# Shaping an antibody around an arginine on a recombinase domain-containing protein

An arginine sits at the end of a helix in this target, a recombinase domain-containing protein from Phreatobacter. Its long side chain offers both a surface to pack against and a charged tip that donates hydrogen bonds. The binder was an antibody Fv. All structures here were computed, and every change in binding is a prediction rather than a measurement.

Target sequence, possibly a single domain: MTSGKARDDNEMARALFDGFVDAILPVIRDYLAHGTRDHAAIAEAFNARGIPCWGRERWIATDIRMVLSHGQTRQQASTR

Starting design: VH: EVKLQESGGGLVQPGGSLKLSCATSGFTFSSYPMYWVRQTPEKRLEWVAYISQSGSEKYYPDTVKGRFTISRDNAKNTLYLQMSRLKSEDTAMYYCARGLDGDLMDYWGQGTTVTVSS VL: DIVLTQSPSSLSASLGDTITITCHASQNVIDVLSWYQQKPGNIPKLLIYKASTLHTGVPSRFSGSGSGTGFTLTISSLQPEDIATYYCQQTFSLTLTFGGGTKLEIK

This is the structural model for those sequences.
Amino acid sequence: MTSGKARDDNEMARALFDGFVDAILPVIRDYLAHGTRDHAAIAEAFNARGIPCWGRERWIATDIRMVLSHGQTRQQASTR
Amino acid sequence: EVKLQESGGGLVQPGGSLKLSCATSGFTFSSYPMYWVRQTPEKRLEWVAYISQSGSEKYYPDTVKGRFTISRDNAKNTLYLQMSRLKSEDTAMYYCARGLDGDLMDYWGQGTTVTVSS
Amino acid sequence: DIVLTQSPSSLSASLGDTITITCHASQNVIDVLSWYQQKPGNIPKLLIYKASTLHTGVPSRFSGSGSGTGFTLTISSLQPEDIATYYCQQTFSLTLTFGGGTKLEIK
Repeated sequence: MTSGKARDDNEMARALFDGFVDAILPVIRDYLAHGTRDHAAIAEAFNARGIPCWGRERWIATDIRMVLSHGQTRQQASTR
Repeated sequence: EVKLQESGGGLVQPGGSLKLSCATSGFTFSSYPMYWVRQTPEKRLEWVAYISQSGSEKYYPDTVKGRFTISRDNAKNTLYLQMSRLKSEDTAMYYCARGLDGDLMDYWGQGTTVTVSS
Repeated sequence: DIVLTQSPSSLSASLGDTITITCHASQNVIDVLSWYQQKPGNIPKLLIYKASTLHTGVPSRFSGSGSGTGFTLTISSLQPEDIATYYCQQTFSLTLTFGGGTKLEIK
């Protein structure tokens, strides 16, 4: 049953990451709506606010773009 | 010693205006974001305004947006809140608070009371 | 806006008791939740941040836990000076919000 445990762990990790993205995405969109379009600036705002980054000690612009990209992919899948 | 002291509260009629001040000392004012938070007579705490270190970013909840303006004078170590078109719902004790990383409010002033009543 | 719902709204306990206060967020705030203490007639004081980290000078009988939408503040070995109203706060959103408060009384 080791394959069942490893599969369950992978599904849990995916669910945790999706939950993280779902929580963060609205906050990123709020910054964009308030005129902060530079992803590096949003990343630094997140660091100043103490918002934890997924798998990294601090946010960088790439992390902001990764969250945005993941949200677009999920939104496109749901509208089909 | 970090000190914050609010002033400028008082009794006003609905539709009136007030400007609150928060004099600060004991820290490098320009290095910290600042907040206004109010406490209603029912003891609810409500965030009212945020201003970044330089004053370039300002945020408000919808309840006061367009009516309240936060500002700071880093040369005078003073924070301000301009309140306009005051409503009875704005009656509260108004606190200024110093922000830390993580938007923690580690030092609060003693508050100044604003009463909006006819 | 992220609504924080505290439970109970008031609580009466005996000295030496252990009590818990809960805070439920209407949306996931990860761990970006703080607790404040306001003693009668005083200003609010930061107790806990990032859900579980004690602010400097806070007695170790205070502890916090939780993540996502469910958070608790625990006070063990209740002391007379713990008479206060306790508030949770989220600073995850651009629109910062507080819980409604939990008033603690000692019988």

The prefixes H: and L: mark the binder's heavy and light chains, and unprefixed residues belong to the target. Numbering runs sequentially along each chain.

At the start, that arginine, Arg49, formed a salt bridge with H:Asp103 and hydrogen bonds with the backbone of CDR-L3. L:Phe92 rested on a hydrophobic patch of Ala23, Ile24, Val27 and Ile51. Each variant was built on the best design so far, the incumbent, and compared with it.

## 1. H:Tyr50Met/L:Ile30Leu

This pair was predicted to strengthen binding and became the incumbent. Position 50 in CDR-H2 made no lasting target contact with either side chain. In CDR-L1, leucine kept isoleucine's packing on Phe20 and Pro52 but let go of Ile24. These contacts do not explain the gain, and neither substitution can be credited alone.

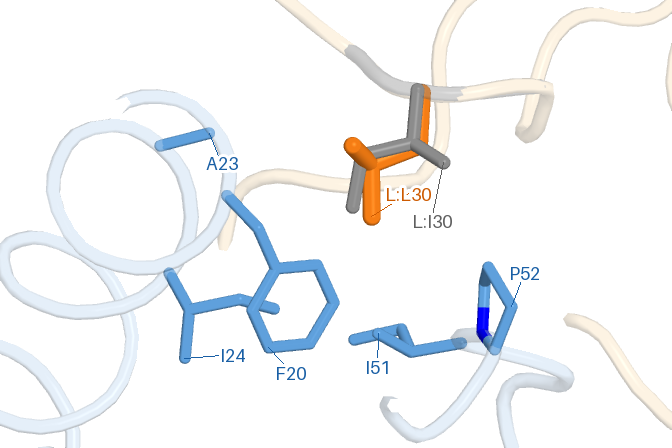
L:Ile30Leu near Phe20, Ile24 and Pro52, with the old side chain gray, the new one orange and target residues blue. Only one of the repeated predictions is pictured each time, with dashes for its possible hydrogen bonds; some don't hold up in repeat predictions, and the text doesn't count them.

## 2. L:Leu94His

Predicted affinity fell sharply with L:Leu94His. The leucine, in CDR-L3, had packed against Asp30 and Tyr31, whereas the histidine variant could not be placed on the target with confidence. A compact, polar imidazole may be a poor replacement for that hydrophobic contact.

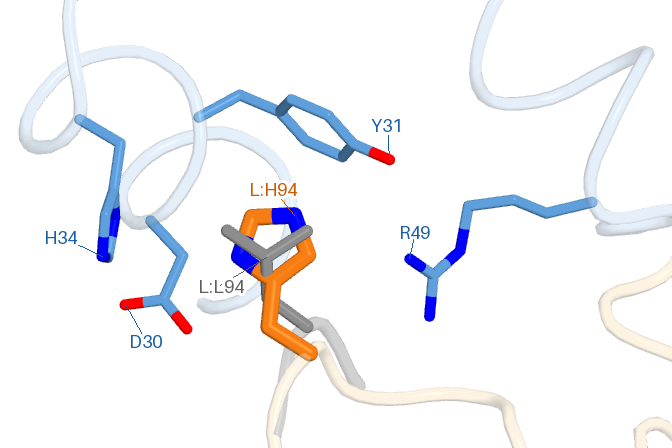
L:Leu94His with Asp30, Tyr31, His34 and Arg49.

## 3. H:Asp101Phe/L:Phe92Trp

Together, these substitutions were predicted to be severely damaging, and no reliable binding pose emerged. H:Asp101 in CDR-H3 had only grazed Ala48, while L:Phe92 had covered the hydrophobic patch and bonded to Arg49 through its backbone. Tryptophan may be too large there, although the new heavy-chain phenylalanine could also be responsible.

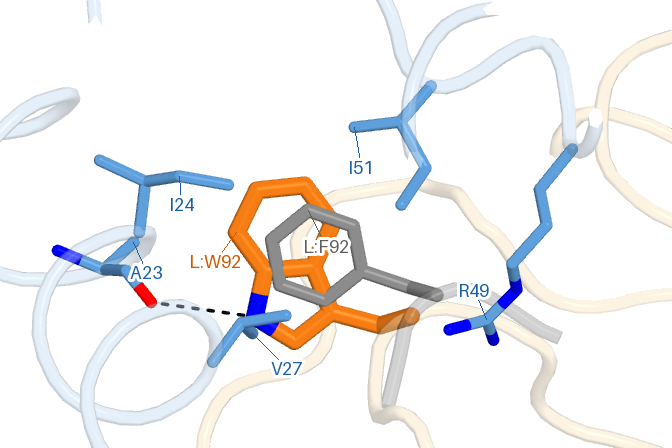
L:Phe92Trp beside Ala23, Ile24, Val27 and Ile51.

## 4. H:Glu57Gln

H:Glu57Gln was predicted to weaken binding. The CDR-H2 glutamate had brushed His34 and Thr36, and glutamine brushed only Thr36. His34 lost its hydrogen bond to the H:Lys58 backbone but gained one to H:Lys65, along with packing from L:Leu94. Since glutamine has nearly the same shape, the charge may have helped position this loop.

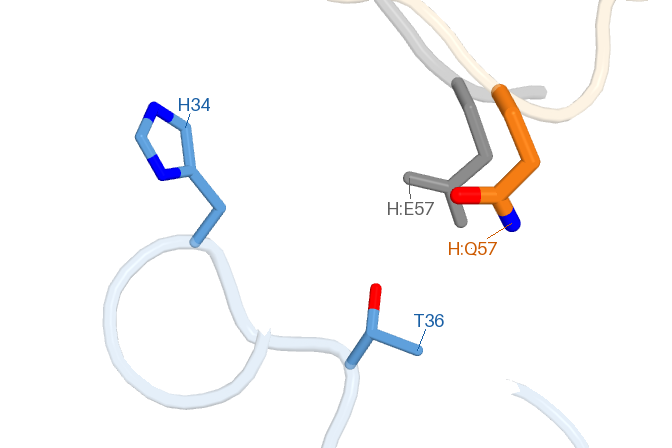
H:Glu57Gln next to His34 and Thr36.

## 5. H:Tyr59Lys

Lysine at this CDR-H2 position was predicted to be tolerated, with too little change to displace the incumbent. Tyrosine had packed on His34, while lysine made only glancing contact with Tyr31, and the H:Lys58 backbone bond to His34 disappeared. Neither lost contact seems to have been essential in this design.

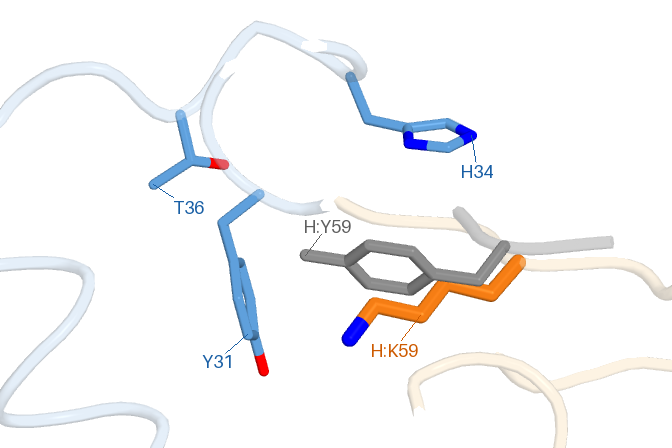
H:Tyr59Lys with Tyr31, His34 and Thr36.

## 6. L:Leu30Tyr/L:Leu96Met

A large drop in predicted affinity followed this pair. Tyrosine packed on Phe20 and Pro52 as leucine had, and position 96 in CDR-L3 stayed at the fringe of Arg49. L:Asn28 left Ala23 and the H:Lys58 bond to His34 was lost, while H:Tyr59 bonded to Thr36 and L:Leu94 reached His34. Such modest exchanges leave the size of the drop unexplained.

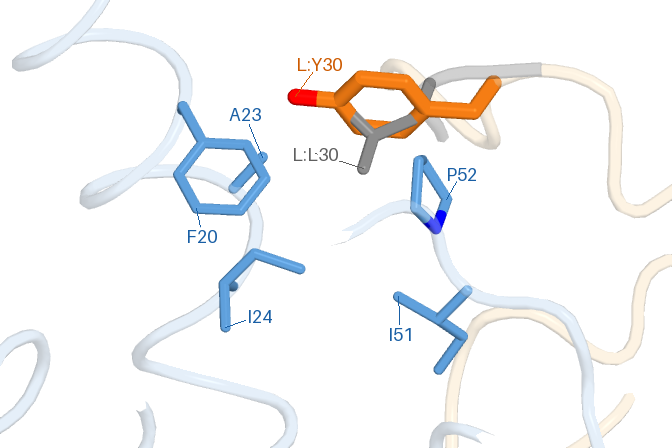
L:Leu30Tyr near Phe20, Ile24 and Pro52.

## 7. H:Asp103Gln/L:Ser93Thr

These substitutions were predicted to be advantageous, and both were carried forward. Glutamine gave up the aspartate's salt bridge to Arg49 and found no stable partner, while threonine preserved serine's backbone hydrogen bond to that arginine.

Elsewhere, H:Leu104 packed on Arg49, H:Asp101 formed a salt bridge with Arg58, and H:Tyr59 bonded to Thr36. CDR-L1 lost contact with Ala23 and Phe20. The new heavy-chain contacts may have outweighed the losses, though the pair does not reveal which substitution brought them about.

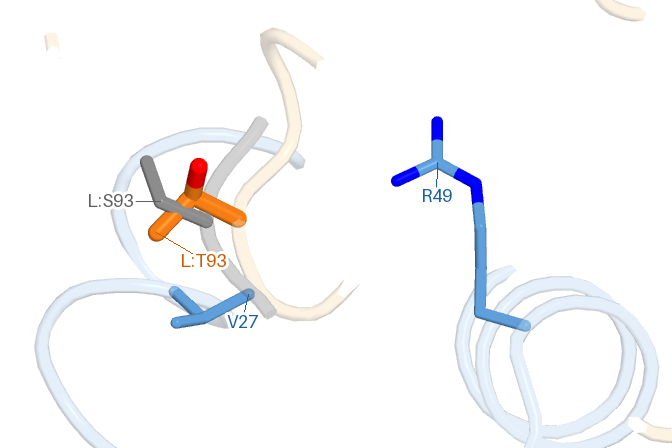
L:Ser93Thr with Val27 and Arg49.

## 8. H:Gly102Glu/L:Leu94Pro

This combination was predicted to weaken binding greatly and yielded no trustworthy pose. H:Gly102 in CDR-H3 had made a backbone-to-backbone hydrogen bond with Ala48. In the incumbent, L:Leu94 packed on Asp30, Tyr31 and His34, and its backbone bonded to Arg49. Proline restricts a loop's shape and glutamate adds bulk where there was none, so either could have disturbed the fit.

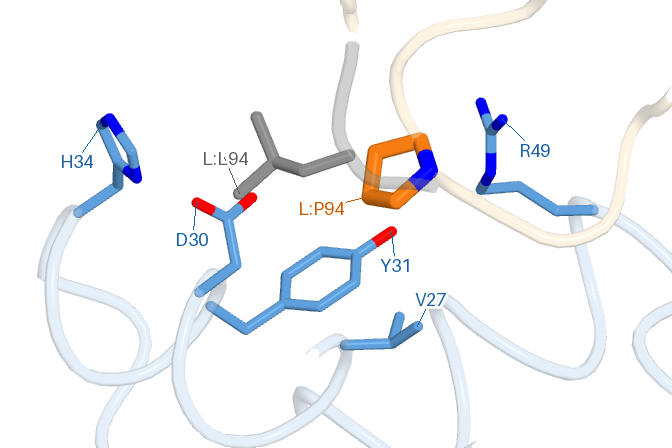
L:Leu94Pro among Asp30, Tyr31, His34 and Arg49.

## 9. H:Glu57Ile/H:Gly102Arg

Predicted affinity fell steeply for this variant. Isoleucine lost the hydrogen bond and packing that glutamate now made with Thr36. The new arginine kept the backbone bond to Ala48, packed on Arg49 and Gly50, and bonded to the Gly50 backbone.

Although H:Gln103 and CDR-L1 also gained packing, H:Tyr59 lost its Tyr31 and Thr36 contacts, and the salt bridge from H:Asp101 to Arg58 broke. The added contacts may have come at the cost of a shifted heavy chain.

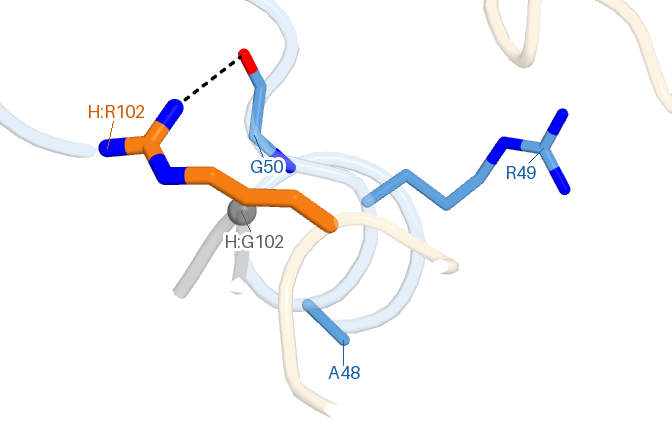
H:Gly102Arg beside Ala48, Arg49 and Gly50.

## 10. H:Glu57Pro/L:Phe92Lys

The pair was predicted to be highly damaging, leaving the binding pose uncertain. Proline removed the carboxylate that had bonded to Thr36, and lysine replaced the ring lying on Ala23, Ile24, Val27 and Ile51. Burying a charge against that patch would be costly, but the two effects cannot be separated.

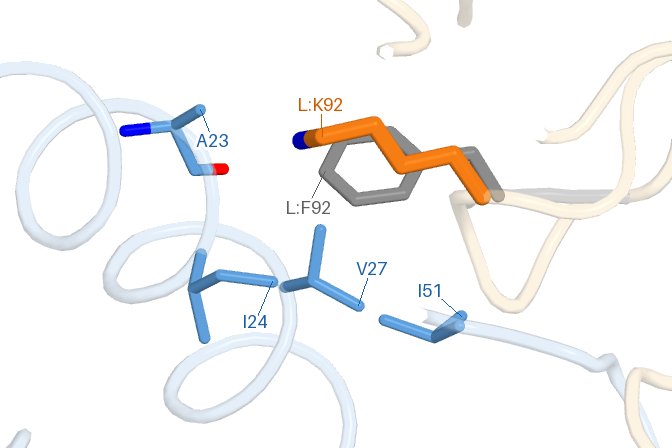
L:Phe92Lys, laid onto the earlier design's pose, with Ala23, Ile24, Val27 and Ile51.

## 11. L:Asp31Ile/L:Leu96Asp

Predicted affinity barely moved, so the incumbent stayed. In CDR-L1, isoleucine packed on Pro52, which aspartate had only skimmed, and L:Lys50 gained contact with Gly50. At position 96, packing on Arg49 gave way to a salt bridge. The cost of taking a carboxylate out of water may have cancelled those gains.

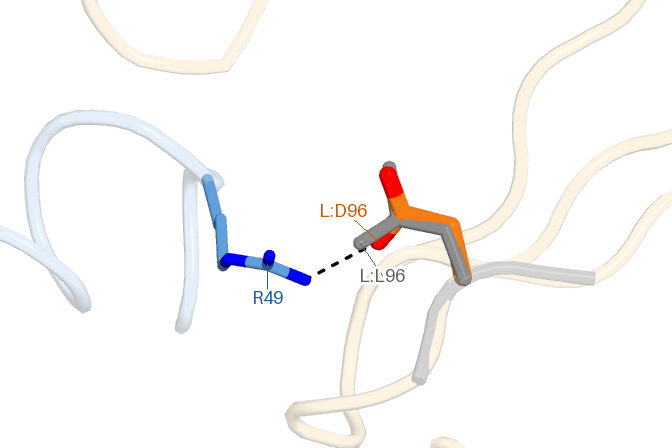
L:Leu96Asp next to Arg49.

## 12. H:Tyr59Leu/H:Leu100Thr

Binding was predicted to weaken with these two substitutions. Leucine retained the packing on Tyr31 and His34 but had no hydroxyl to bond with Thr36. In CDR-H3, the smaller threonine scarcely reached Ala48, where H:Leu100 had packed. L:Leu30 gained Phe20 and Ile24, but CDR-L3 lost contacts with Arg49 and His34, suggesting a looser fit at the center of the site.

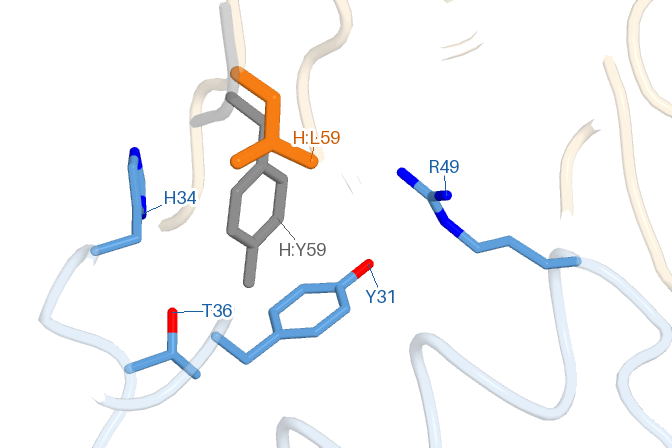
H:Tyr59Leu with Tyr31, His34 and Thr36.

## 13. L:Thr91Trp/L:Leu96Asp

This CDR-L3 pair was predicted to weaken binding substantially. Tryptophan packed on Arg49 and Gly50 and kept its own backbone bond to Arg49, but lost threonine's side-chain bond to the arginine's backbone. L:Asp96 again traded packing for a salt bridge. Despite gains in CDR-L1 and at H:Lys65, heavy-chain contacts with Thr36, Arg49 and Arg58 were lost. Because L:Asp96 was tolerated in variant 11, albeit with a different partner, the bulky tryptophan is the likelier cause.

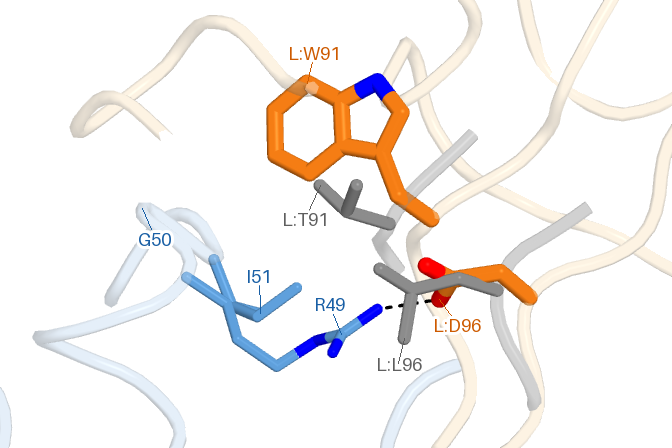
L:Thr91Trp/L:Leu96Asp around Arg49, Gly50 and Ile51.

## 14. H:Glu57Arg/H:Leu104Arg

Predicted affinity dropped a long way with these arginines. H:Arg57 still packed on Thr36 but made no hydrogen bond, and H:Arg104 lost leucine's packing on Arg49. CDR-L1 gained packing, while the Arg58 salt bridge and the bonds from L:Thr91 and L:Leu94 to Arg49 vanished. Added positive charge plausibly clashed with a site already carrying Arg49 and Arg58.

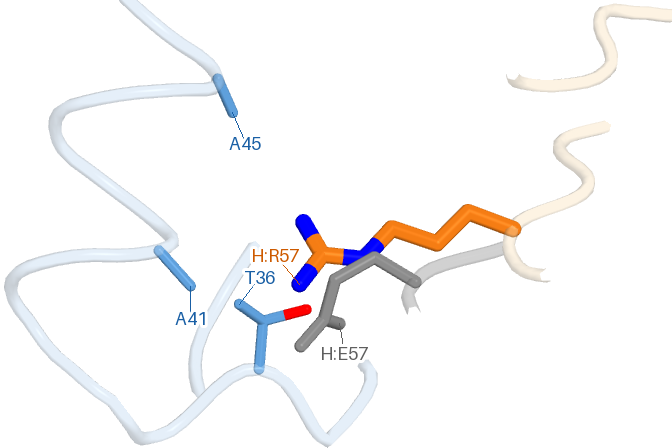
H:Glu57Arg near Thr36, Ala41 and Ala45.

## 15. H:Pro33Ile/H:Leu104Pro

These substitutions were predicted to be damaging. In CDR-H1, isoleucine packed on Ala48, which proline had hardly reached. Proline at 104, however, lost leucine's contact with Arg49, and L:Thr91 no longer bonded to that residue's backbone. Better coverage of Ala48 apparently did not make up for a weaker hold on the arginine.

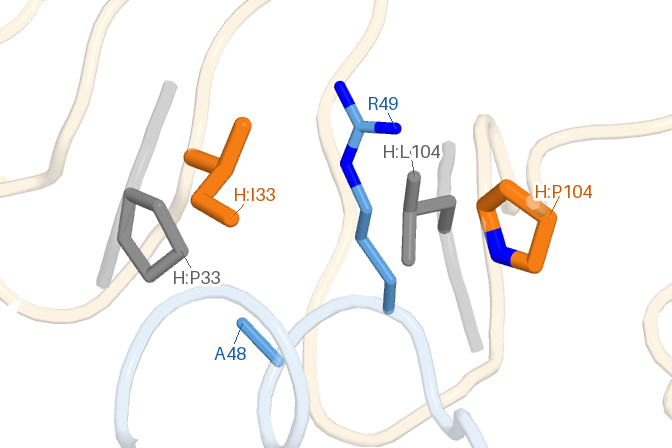
H:Pro33Ile/H:Leu104Pro with Ala48 and Arg49.

## 16. L:Leu94Tyr

Predicted affinity rose with L:Leu94Tyr, making this variant the incumbent. Like leucine, tyrosine packed on Asp30, Tyr31 and His34 and bonded to Arg49 through its backbone. The framework residues H:Asp62 and H:Lys65 gained hydrogen bonds to the His34 side chain and backbone, respectively. In exchange, H:Tyr59 lost its His34 packing and Thr36 bond, and H:Glu57 came close to the similarly charged Asp38.

Tyrosine's broad ring may cover this helix face better than leucine does. Histidine's result in variant 2 suggests that aromaticity alone is not enough.

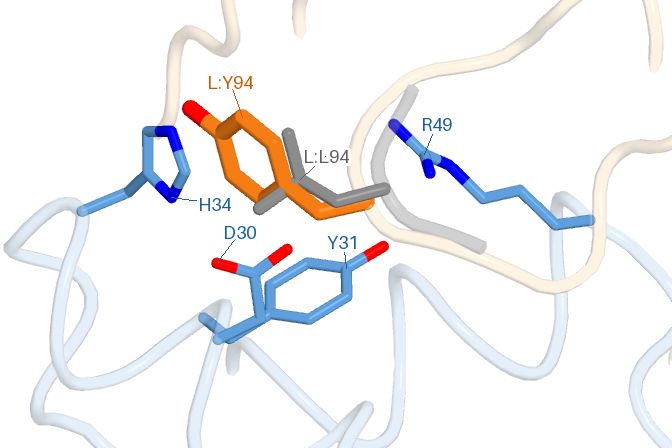
L:Leu94Tyr against Asp30, Tyr31 and His34, with Arg49 nearby.

## 17. H:Gly102Phe

On its own, H:Gly102Phe was predicted to be very damaging. Glycine had bonded to the Ala48 backbone, and with phenylalanine no dependable pose was found. All three replacements tried here fared badly, though only this one was isolated. The loop probably needs glycine's small size or unusual backbone freedom.

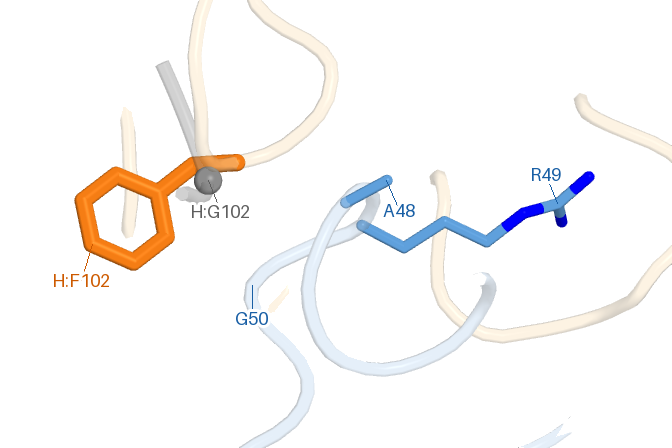
H:Gly102Phe beside Ala48, Arg49 and Gly50.

## The resulting design

Variant 16 was the best overall, carrying H:Tyr50Met/H:Asp103Gln/L:Ile30Leu/L:Ser93Thr/L:Leu94Tyr. It was predicted to bind far more strongly than the starting design, with a confidently modelled interface.

Final design: VH: EVKLQESGGGLVQPGGSLKLSCATSGFTFSSYPMYWVRQTPEKRLEWVAMISQSGSEKYYPDTVKGRFTISRDNAKNTLYLQMSRLKSEDTAMYYCARGLDGQLMDYWGQGTTVTVSS VL: DIVLTQSPSSLSASLGDTITITCHASQNVLDVLSWYQQKPGNIPKLLIYKASTLHTGVPSRFSGSGSGTGFTLTISSLQPEDIATYYCQQTFTYTLTFGGGTKLEIK

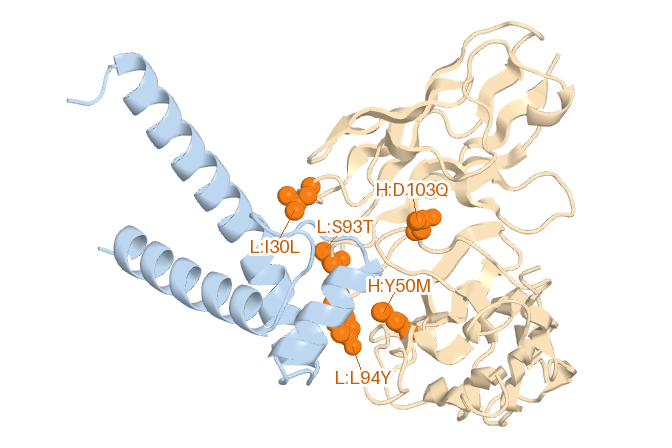
The final complex, with the target pale blue, the binder pale orange and side chains that differ from the start as orange spheres.

## What this target wants from a binder

The predictions favor surrounding Arg49 with hydrogen bonds and nonpolar packing. In the final model, L:Thr91 bonded to its backbone, the backbones of L:Thr93 and L:Tyr94 bonded to it as well, and H:Leu104 and L:Leu96 packed against it. A salt bridge to Arg49 appeared dispensable.

Nearby, the models favor phenylalanine at L:92 on the Ala23, Ile24, Val27 and Ile51 patch, flanked by aliphatic L:Leu30 and L:Val32 on Pro52 and Ile51. Tyrosine at L:94 suited the Asp30, Tyr31 and His34 surface, with polar framework residues bonding to His34. In the heavy chain, they favor glycine at 102 against Ala48, aspartate at 101 toward Arg58, and glutamate at 57, where every variant with a replacement lost predicted affinity.

The clearest things to avoid are a bulky side chain at H:102, histidine at L:94 and removal of the charge at H:57. Tryptophan at L:91 or L:92, lysine at L:92, and extra arginines or prolines in the contact loops also look unfavorable, although these were tested only in pairs.